# Fitting a nanobody to the helical face of a Fido domain

The surface this nanobody covered was a mostly helical face of a bacterial Fido domain-containing protein. Nonpolar and aromatic side chains lay among charged ones there, with loops around the edges.

Target sequence: MNWRSVDIELAITIHRVIIKRAGTKAGIRDFALLHSALERPKATYSGRDLYPTIFTKAAGLMQSLCLNHPFTDGNKRTAWAVTHKFLWDNGYHLKSSRMEAADFMVFVDNQKPDIKEISSWLKSHSTNFLKRGATSY

Starting nanobody: QVQLVESGGGLVQAGGSLRLSCAASGSISRVIDMGWYRQAPGKQRELVATISPGGSTFYADSVKGRFTISRDNAKNTVYLQMNSLKPEDTAVYYCRHDLFVDYEFRFYWGQGTQVTVSS

The two are predicted to dock like this:
């Protein structure tokens, strides 16, 4: 693979950080649905990636984490955070205000946009930090 | 306020070893990943290795089997054992701690330590 995934241990760690800060009840409601969501970016059909770009992979990840409801609480915030980490590890900085991020996750949860719509939103709110110059990132 | 300080760099002959360490000053909570990156002259900064809070590791293909990352969560310190060093490993090595705060990751970088591998 020429891209980096978020494994289940990392996703659970991110979730625990979010829940500890929020002071709400932490927990995984469904391990199989969590695993399924985290594996979605690897999906293939007839030997080809079902999600061929970093942004379609991120969209699949975000959609499944949000809609599968694998955690007892904090599914939207965890989906956002895991997607942010995924994009960062693959060279993109997802930038949004706190309110805009929250509104987008509510939109994903309520309106269930397709992969094309989610990936376009993620792409339009991301910058490739490797193209910003020869200096640190 | 957090500062990351690398140590352990230097000049070494090909085939040799070095051990890098990176310690955080001050109190840090919410650290998720720790990692090492490097930047060779004329190249972009690249990932070398990362380690999760639970100890899961990731290595760039170019260093796999030669480098070992480890961490001490209590001291917020990350280490890189570099064995079988090659001239192409010559670079400035930077540590990074990844924190998740509010709605975004925040990344803290060290100042870098030079590693030079002579042929």

The structures and binding changes all came from computation, not measurement. Numbering ran sequentially along each chain, without an antibody scheme.

At the start, the nanobody's CDR1 lay against target Ile14 and Val17, CDR2 met target Glu9 and Thr13, and CDR3 stretched across the helix carrying target Trp80, His84, Lys85 and Trp88. Each trial mutated the template, meaning the best nanobody so far.

## Trial 1: Asp33 to Leu, Ser52 to Ala, Tyr103 to Phe

Against the starting template, these mutations sharply lowered predicted affinity. Asp33 in CDR1 had formed a salt bridge with target Lys85, Ser52 in CDR2 had grazed target Glu9, and Tyr103 in CDR3 had rested on target Ser97 and Arg98. The variant could not be placed reliably. Losing the salt bridge may have mattered, but no mutation was isolated.

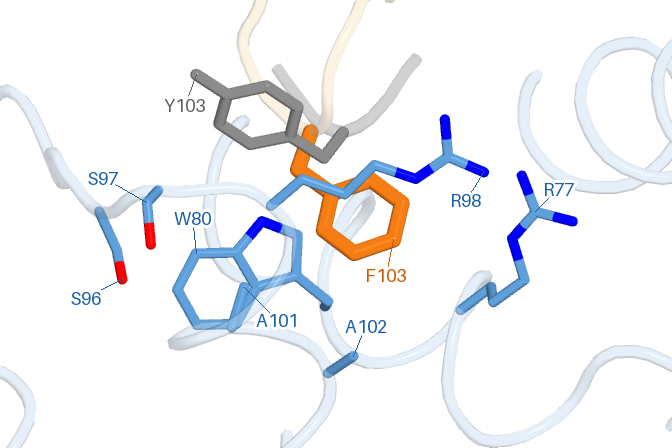
Tyr103 to Phe near target Trp80, Ser97 and Arg98, with the old side chain gray, the new one orange and target residues blue. Throughout, dashed lines are the polar contacts of just the one model drawn; the text follows the consensus of the predictions, so the two can differ.

## Trial 2: Gly54 to Thr

For Gly54 to Thr, the affinity prediction came back flat. This CDR2 position had only brushed target Glu9, and threonine added just a light touch on target Thr13, suggesting a peripheral site. The template stayed.

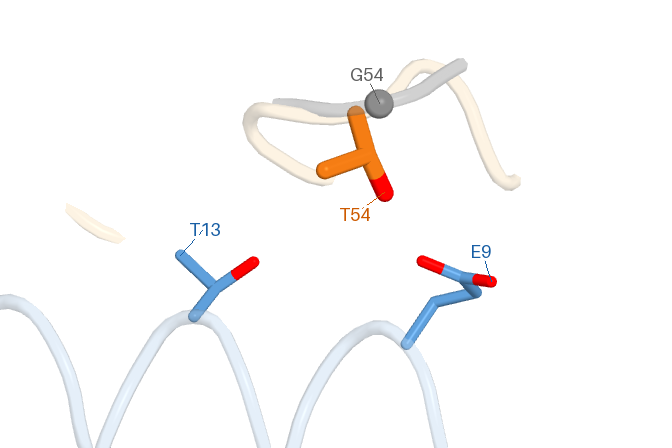
Gly54 to Thr beside target Glu9 and Thr13.

## Trial 3: Tyr103 to Ile

When Tyr103 became Ile, modelled binding went up greatly, and this became the template. Isoleucine kept the backbone hydrogen bond to target Trp80 and the packing on target Arg98, but left target Ser97.

Elsewhere in CDR3, Asp98 traded its salt bridge with target Lys85 for a hydrogen bond to target Trp88. Phe105 also reached that tryptophan, and Glu104 hydrogen-bonded to target His93. The smaller, branched side chain may have let the whole loop settle better.

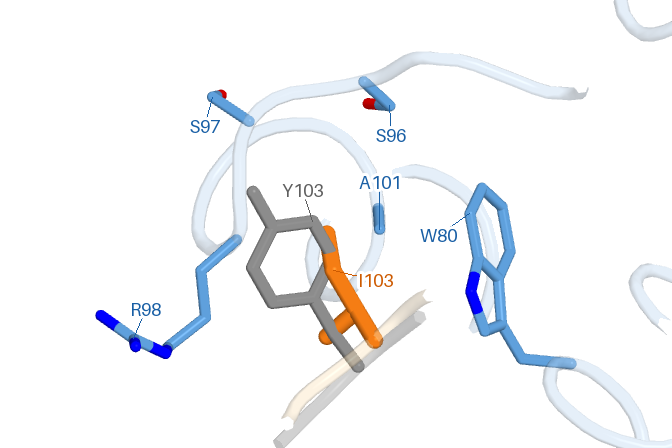
Tyr103 to Ile among target Trp80, Ser97 and Arg98.

## Trial 4: Phe105 to Ala

Relative to the new template, Phe105 to Ala cut predicted affinity severely. The CDR3 ring had packed against target Ile14, His84, Lys85 and Trp88, and without it no dependable binding pose emerged. A methyl group probably could not fill the space between those side chains.

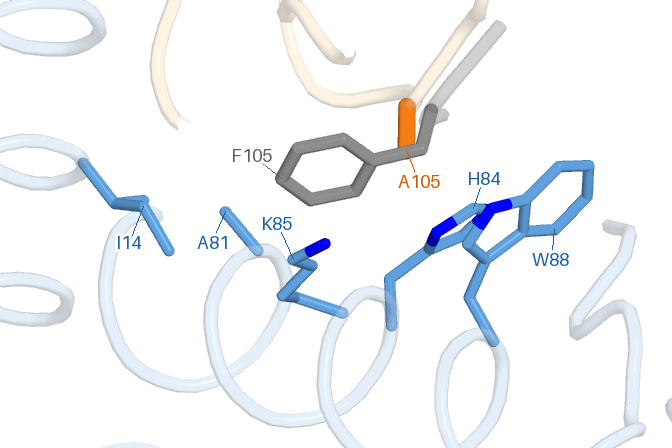
Phe105 to Ala amid target Ile14, His84, Lys85 and Trp88.

## Trial 5: Asp98 to Ala, Phe100 to Leu, Asp102 to Ala

The prediction for these CDR3 mutations was a steep fall in affinity. Ala98 lost the hydrogen bond to target Trp88, and Ala102 lost a salt bridge with target Arg98. Leu100 still met target Ile18, but exchanged target Ala81 for Ile14 and Val17 as the nanobody shifted. The new nonpolar contacts apparently did not repay the losses.

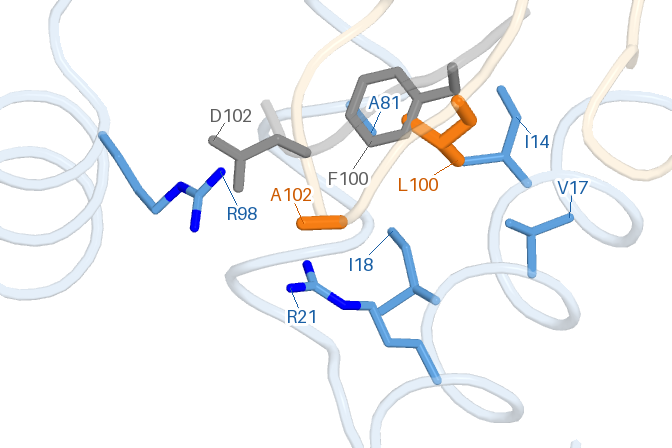
Phe100 to Leu and Asp102 to Ala near target Ile18, Ala81 and Arg98.

## Trial 6: Asp33 to Glu, Arg96 to Gln

With both mutations made, computed binding went down. The longer Glu33 kept the salt bridge with target Lys85 and added one with target Arg4. Gln96 in CDR3 hydrogen-bonded to target Trp88, which arginine had hardly reached, while nanobody Asp98 lost its own bond there. These seemingly favorable contacts did not explain the decline.

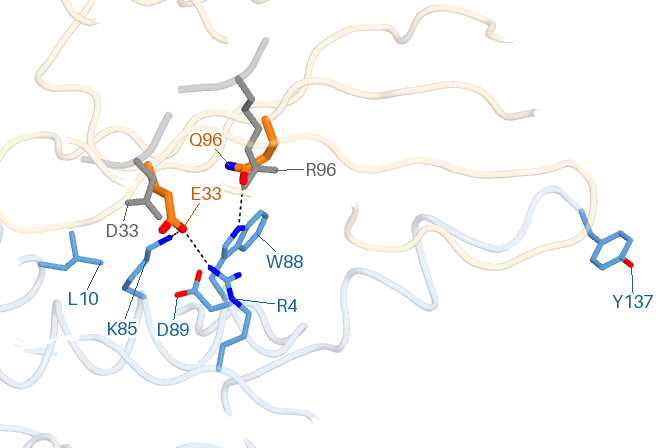
Asp33 to Glu and Arg96 to Gln near target Arg4, Lys85 and Trp88.

## Trial 7: Asp33 to Arg

Compared with the template, Asp33 to Arg lowered predicted affinity by a wide margin. Arginine paired with target Asp89 and hydrogen-bonded to target Tyr137, but it put a positive charge beside target Lys85, and the pose moved. Although target residues of both charges flanked this position, complementing the lysine appeared to matter more.

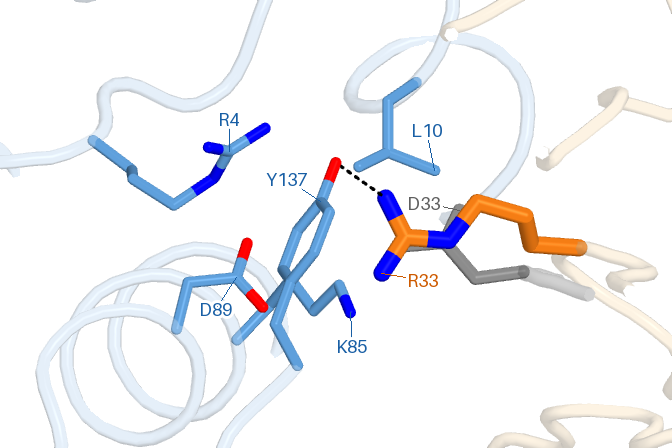
Asp33 to Arg near target Lys85, Asp89 and Tyr137.

## Trial 8: Ile32 to Thr, Ile103 to Val

For this pair, the affinity forecast pointed far downward. Ile32 in CDR1 had lightly touched target Leu10, Thr13 and Val17, while Ile103 had leaned on target Arg98. No convincing complex formed in the model. Either the added polarity at 32 or the shorter reach at 103 could have been responsible.

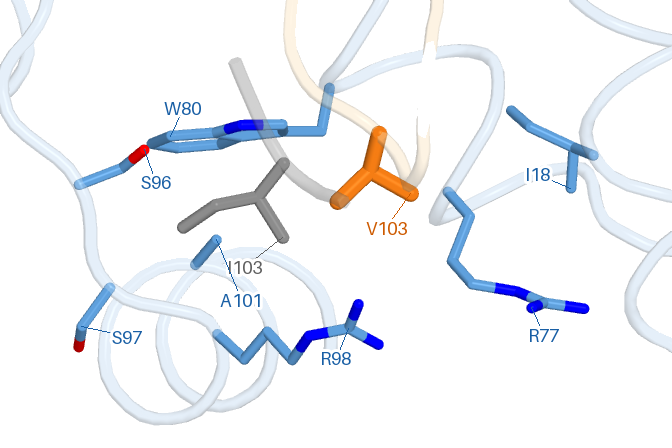
Ile103 to Val near target Trp80 and Arg98.

## Trial 9: Phe58 to Tyr, Phe100 to Arg, Phe107 to Tyr

Once these phenylalanines were replaced, expected binding dropped heavily. Phe58 in CDR2 had rested on target Arg4, Phe100 on target Ile18 and Ala81, and Phe107 in CDR3 on target Trp88 and Thr135. The variant's placement was uncertain. A charge on the nonpolar patch under position 100 was a plausible cause, though never tested alone.

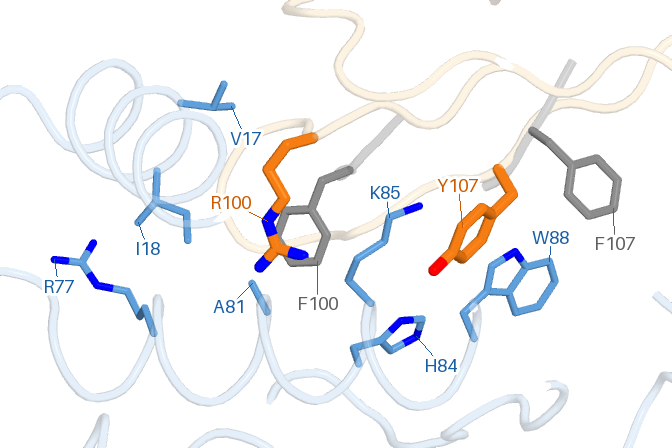
Phe107 to Tyr and Phe100 to Arg near target Ile18, Ala81 and Trp88.

## Trial 10: Arg106 to Gln

Arg106 to Gln kept predicted affinity at about the template's level and was not retained. Both side chains merely skimmed target Trp88, so the charge at this CDR3 position seemed to contribute little.

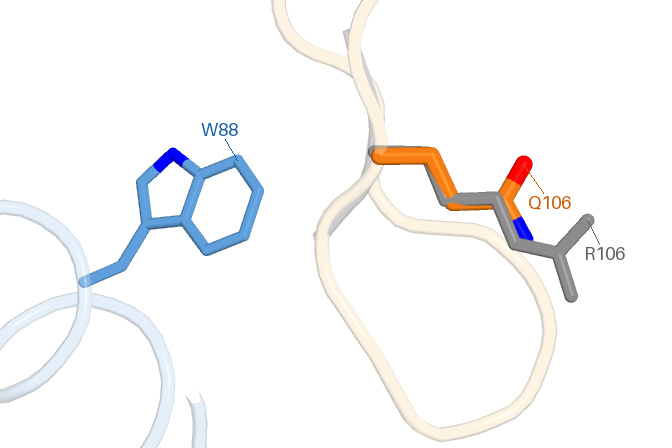
Arg106 to Gln beside target Trp88.

## Trial 11: Ser56 to Arg, Arg96 to Glu, Asp98 to Tyr

The computed verdict on these mutations was much weaker binding. Arg56 in CDR2 turned a hydrogen bond with target Asp7 into a salt bridge, Glu96 hydrogen-bonded to target Trp88, and Tyr98 spread across target His84, Lys85 and Trp88. However, the nanobody moved, and its Ile103 lost the backbone bond to target Trp80. The local gains may have come at the expense of CDR3's overall fit.

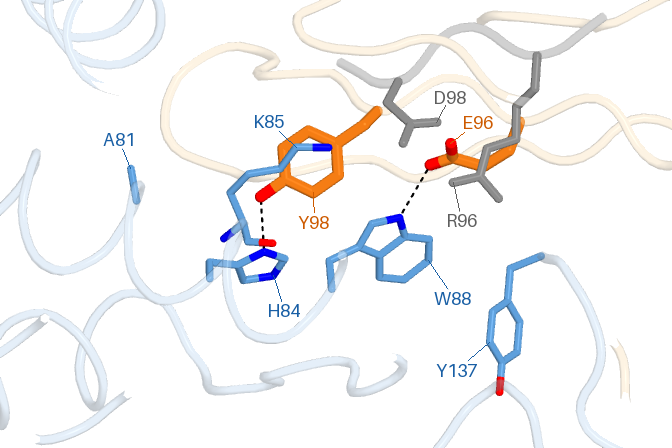
Asp98 to Tyr and Arg96 to Glu near target His84, Lys85 and Trp88.

## Trial 12: Thr50 to Ala, Ser56 to Met

With these CDR2 mutations, modelled binding fell a long way. Thr50 had hydrogen-bonded to target Arg4, and Ser56 to target Asp7. Alanine scarcely reached the arginine, and methionine only lay against the aspartate. Removing both hydroxyls may have left these charged groups poorly partnered.

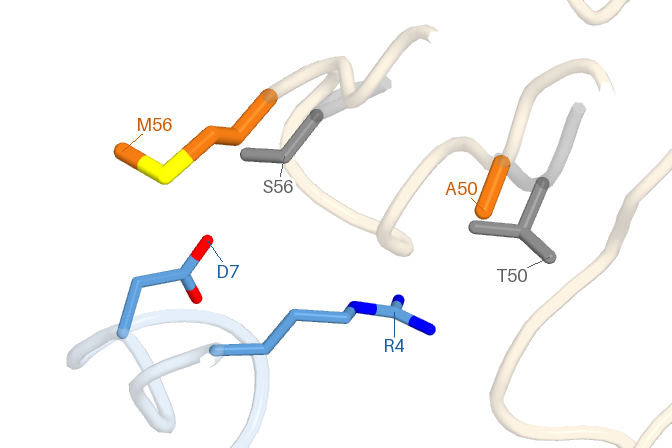
Ser56 to Met and Thr50 to Ala beside target Arg4 and Asp7.

## Trial 13: Ser52 to Leu, Phe107 to Ser

Against the template, this pair raised predicted affinity, and both mutations were carried forward. Ser52 had lacked a stable contact, whereas leucine packed on target Glu9 and Leu10. Ser107 replaced ring packing with a hydrogen bond to target Trp88, and nanobody Ile32 settled onto target Ile14 and Val17.

The CDR2 hydrogen bonds to target Arg4 and Asp7 vanished here too, so they were apparently dispensable when other contacts compensated. Neither mutation could be credited alone.

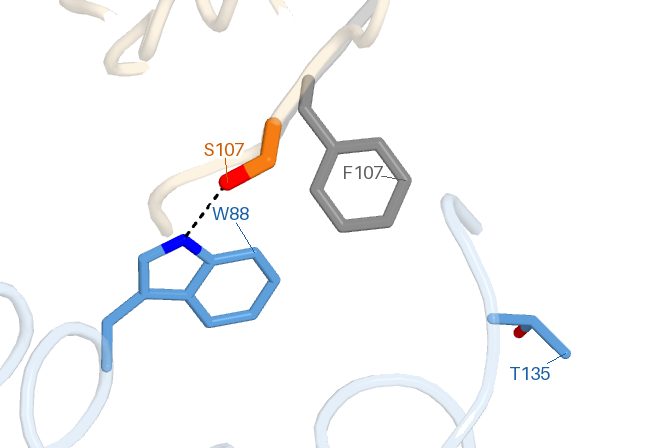
Phe107 to Ser near target Trp88 and Thr135.

## Trial 14: Pro53 to His, Arg106 to Ser

For these mutations, predicted affinity was far below the new template's. Histidine loosened the packing of CDR2's proline on target Thr13, and the pose changed. Ser106, like arginine, only grazed target Trp88. Since position 106 had tolerated glutamine, the histidine was the likelier cause, though that remained unproven.

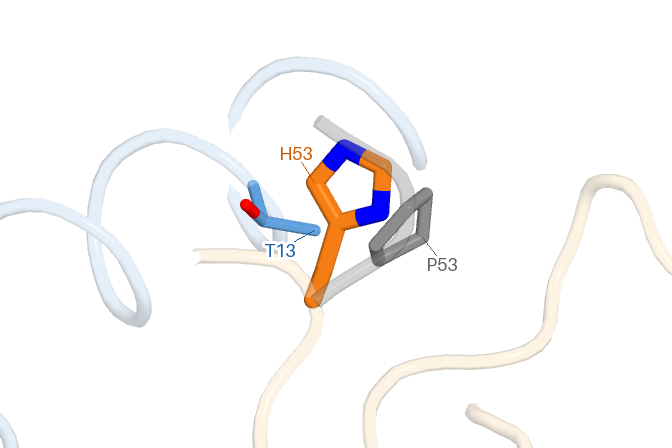
Pro53 to His beside target Thr13.

## Trial 15: Thr50 to Ser, Phe105 to Tyr

When both mutations went in, computed binding weakened greatly. Ser50 gave up a faint contact with target Arg4. Tyr105 kept the ring's packing partners and added target Ala81, but lost the backbone hydrogen bond to target His84. Its hydroxyl may have suited this snug site poorly, although the serine could have contributed.

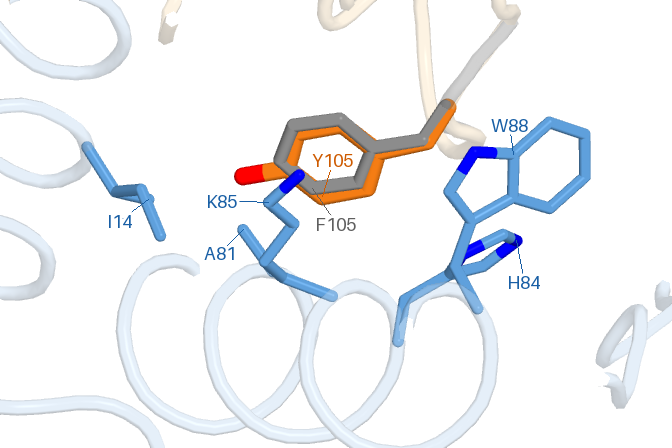
Phe105 to Tyr among target Ile14, Ala81, His84, Lys85 and Trp88.

## Trial 16: Arg30 to Gly, Ile32 to Val, Glu104 to Gly

Relative to the template, these mutations raised predicted affinity, and all were kept. Arg30 in CDR1 had made no lasting contact, and glycine lightly touched target Val17 and Arg21. Val32 stayed on target Ile14 while trading target Val17 for Thr13. Gly104 gave up packing on target His84 and the hydrogen bond to target His93.

The contacts did not readily explain the gain. Removing a positive charge near target Arg21, or giving the loops more freedom, might have helped.

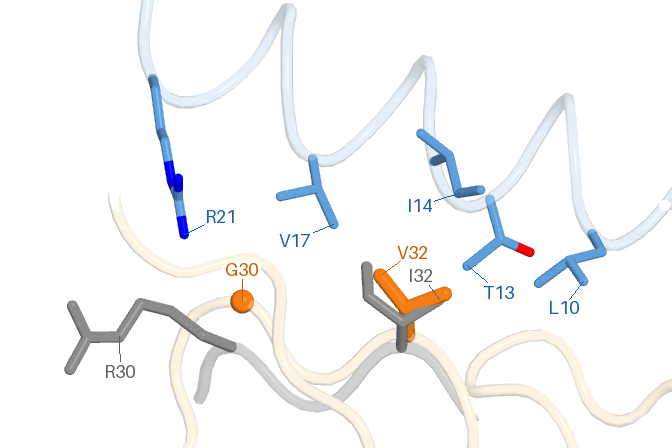
Ile32 to Val and Arg30 to Gly near target Thr13, Ile14, Val17 and Arg21.

## Trial 17: Pro53 to Ile

The affinity prediction for Pro53 to Ile was essentially unchanged, so the template kept its proline. Isoleucine made only slight contact with target Thr13, suggesting that close packing there was not essential.

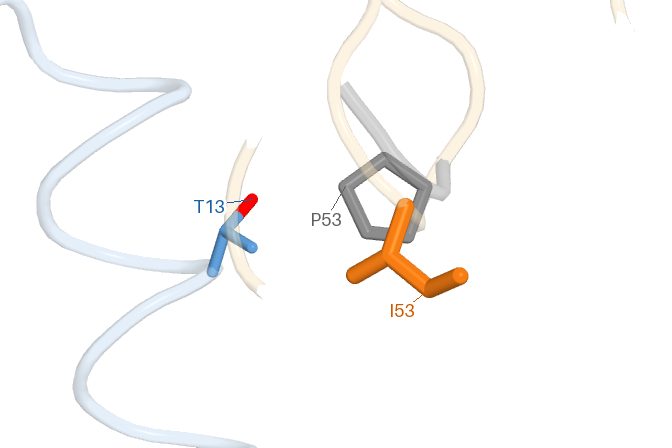
Pro53 to Ile beside target Thr13.

## Trial 18: Val32 to Ala, Phe105 to Asn

With these substitutions, expected binding plunged, and no trustworthy pose was found. Val32 and Phe105 had both packed on target Ile14, and the ring had also covered target His84, Lys85 and Trp88. Shrinking both probably stripped the nonpolar center of the interface, consistent with the result for alanine at 105.

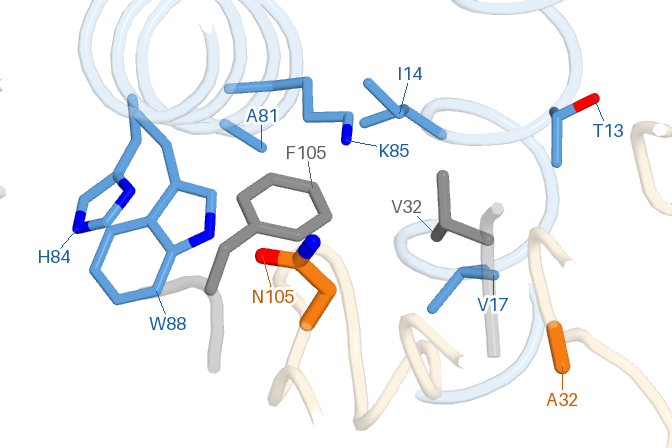
Phe105 to Asn and Val32 to Ala, laid onto the earlier design's pose, near target Ile14, His84, Lys85 and Trp88.

## What this target wanted from a binder

The best design came from trial 16 and combined Arg30 to Gly, Ile32 to Val, Ser52 to Leu, Tyr103 to Ile, Glu104 to Gly and Phe107 to Ser. Its interface was modelled with confidence, and its predicted affinity was far above the start's.

Final nanobody: QVQLVESGGGLVQAGGSLRLSCAASGSISGVVDMGWYRQAPGKQRELVATILPGGSTFYADSVKGRFTISRDNAKNTVYLQMNSLKPEDTAVYYCRHDLFVDIGFRSYWGQGTQVTVSS

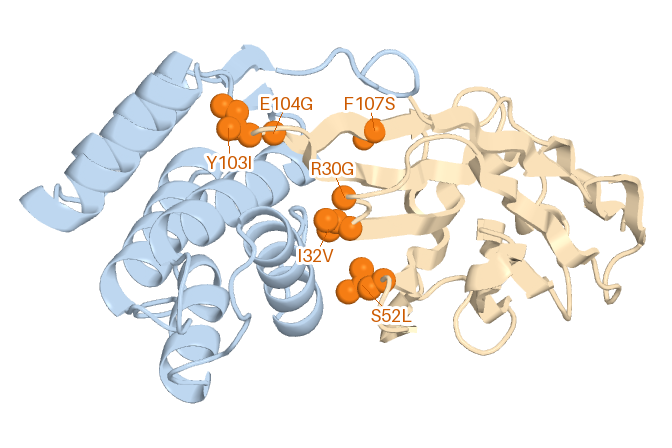
The final complex, with the target pale blue, the nanobody pale orange and side chains differing from the start as orange spheres.

The predictions favored a nanobody with Phe105 seated among target Ile14, His84, Lys85 and Trp88, Ile103 against target Arg98, and an acidic residue at 33 facing target Lys85. Single mutations supported each of these choices.

The other preferences rested on combined mutations. They included a branched nonpolar side chain at 32 on target Ile14, Leu52 on target Glu9 and Leu10, Phe100 on target Ile18 and Ala81, and Ser107 hydrogen-bonding to target Trp88. Nanobody Asp98 and Asp102 completed the interface by pairing with target Lys85 and Arg98, respectively. Positions 53, 54 and 106 each tolerated a substitution.

The predictions argued against shrinking Phe105 or placing a positive charge at 33, and more tentatively against making positions 32 or 100 polar. They also gave little reward for extra contacts that came with pulling CDR3's backbone away from target Trp80.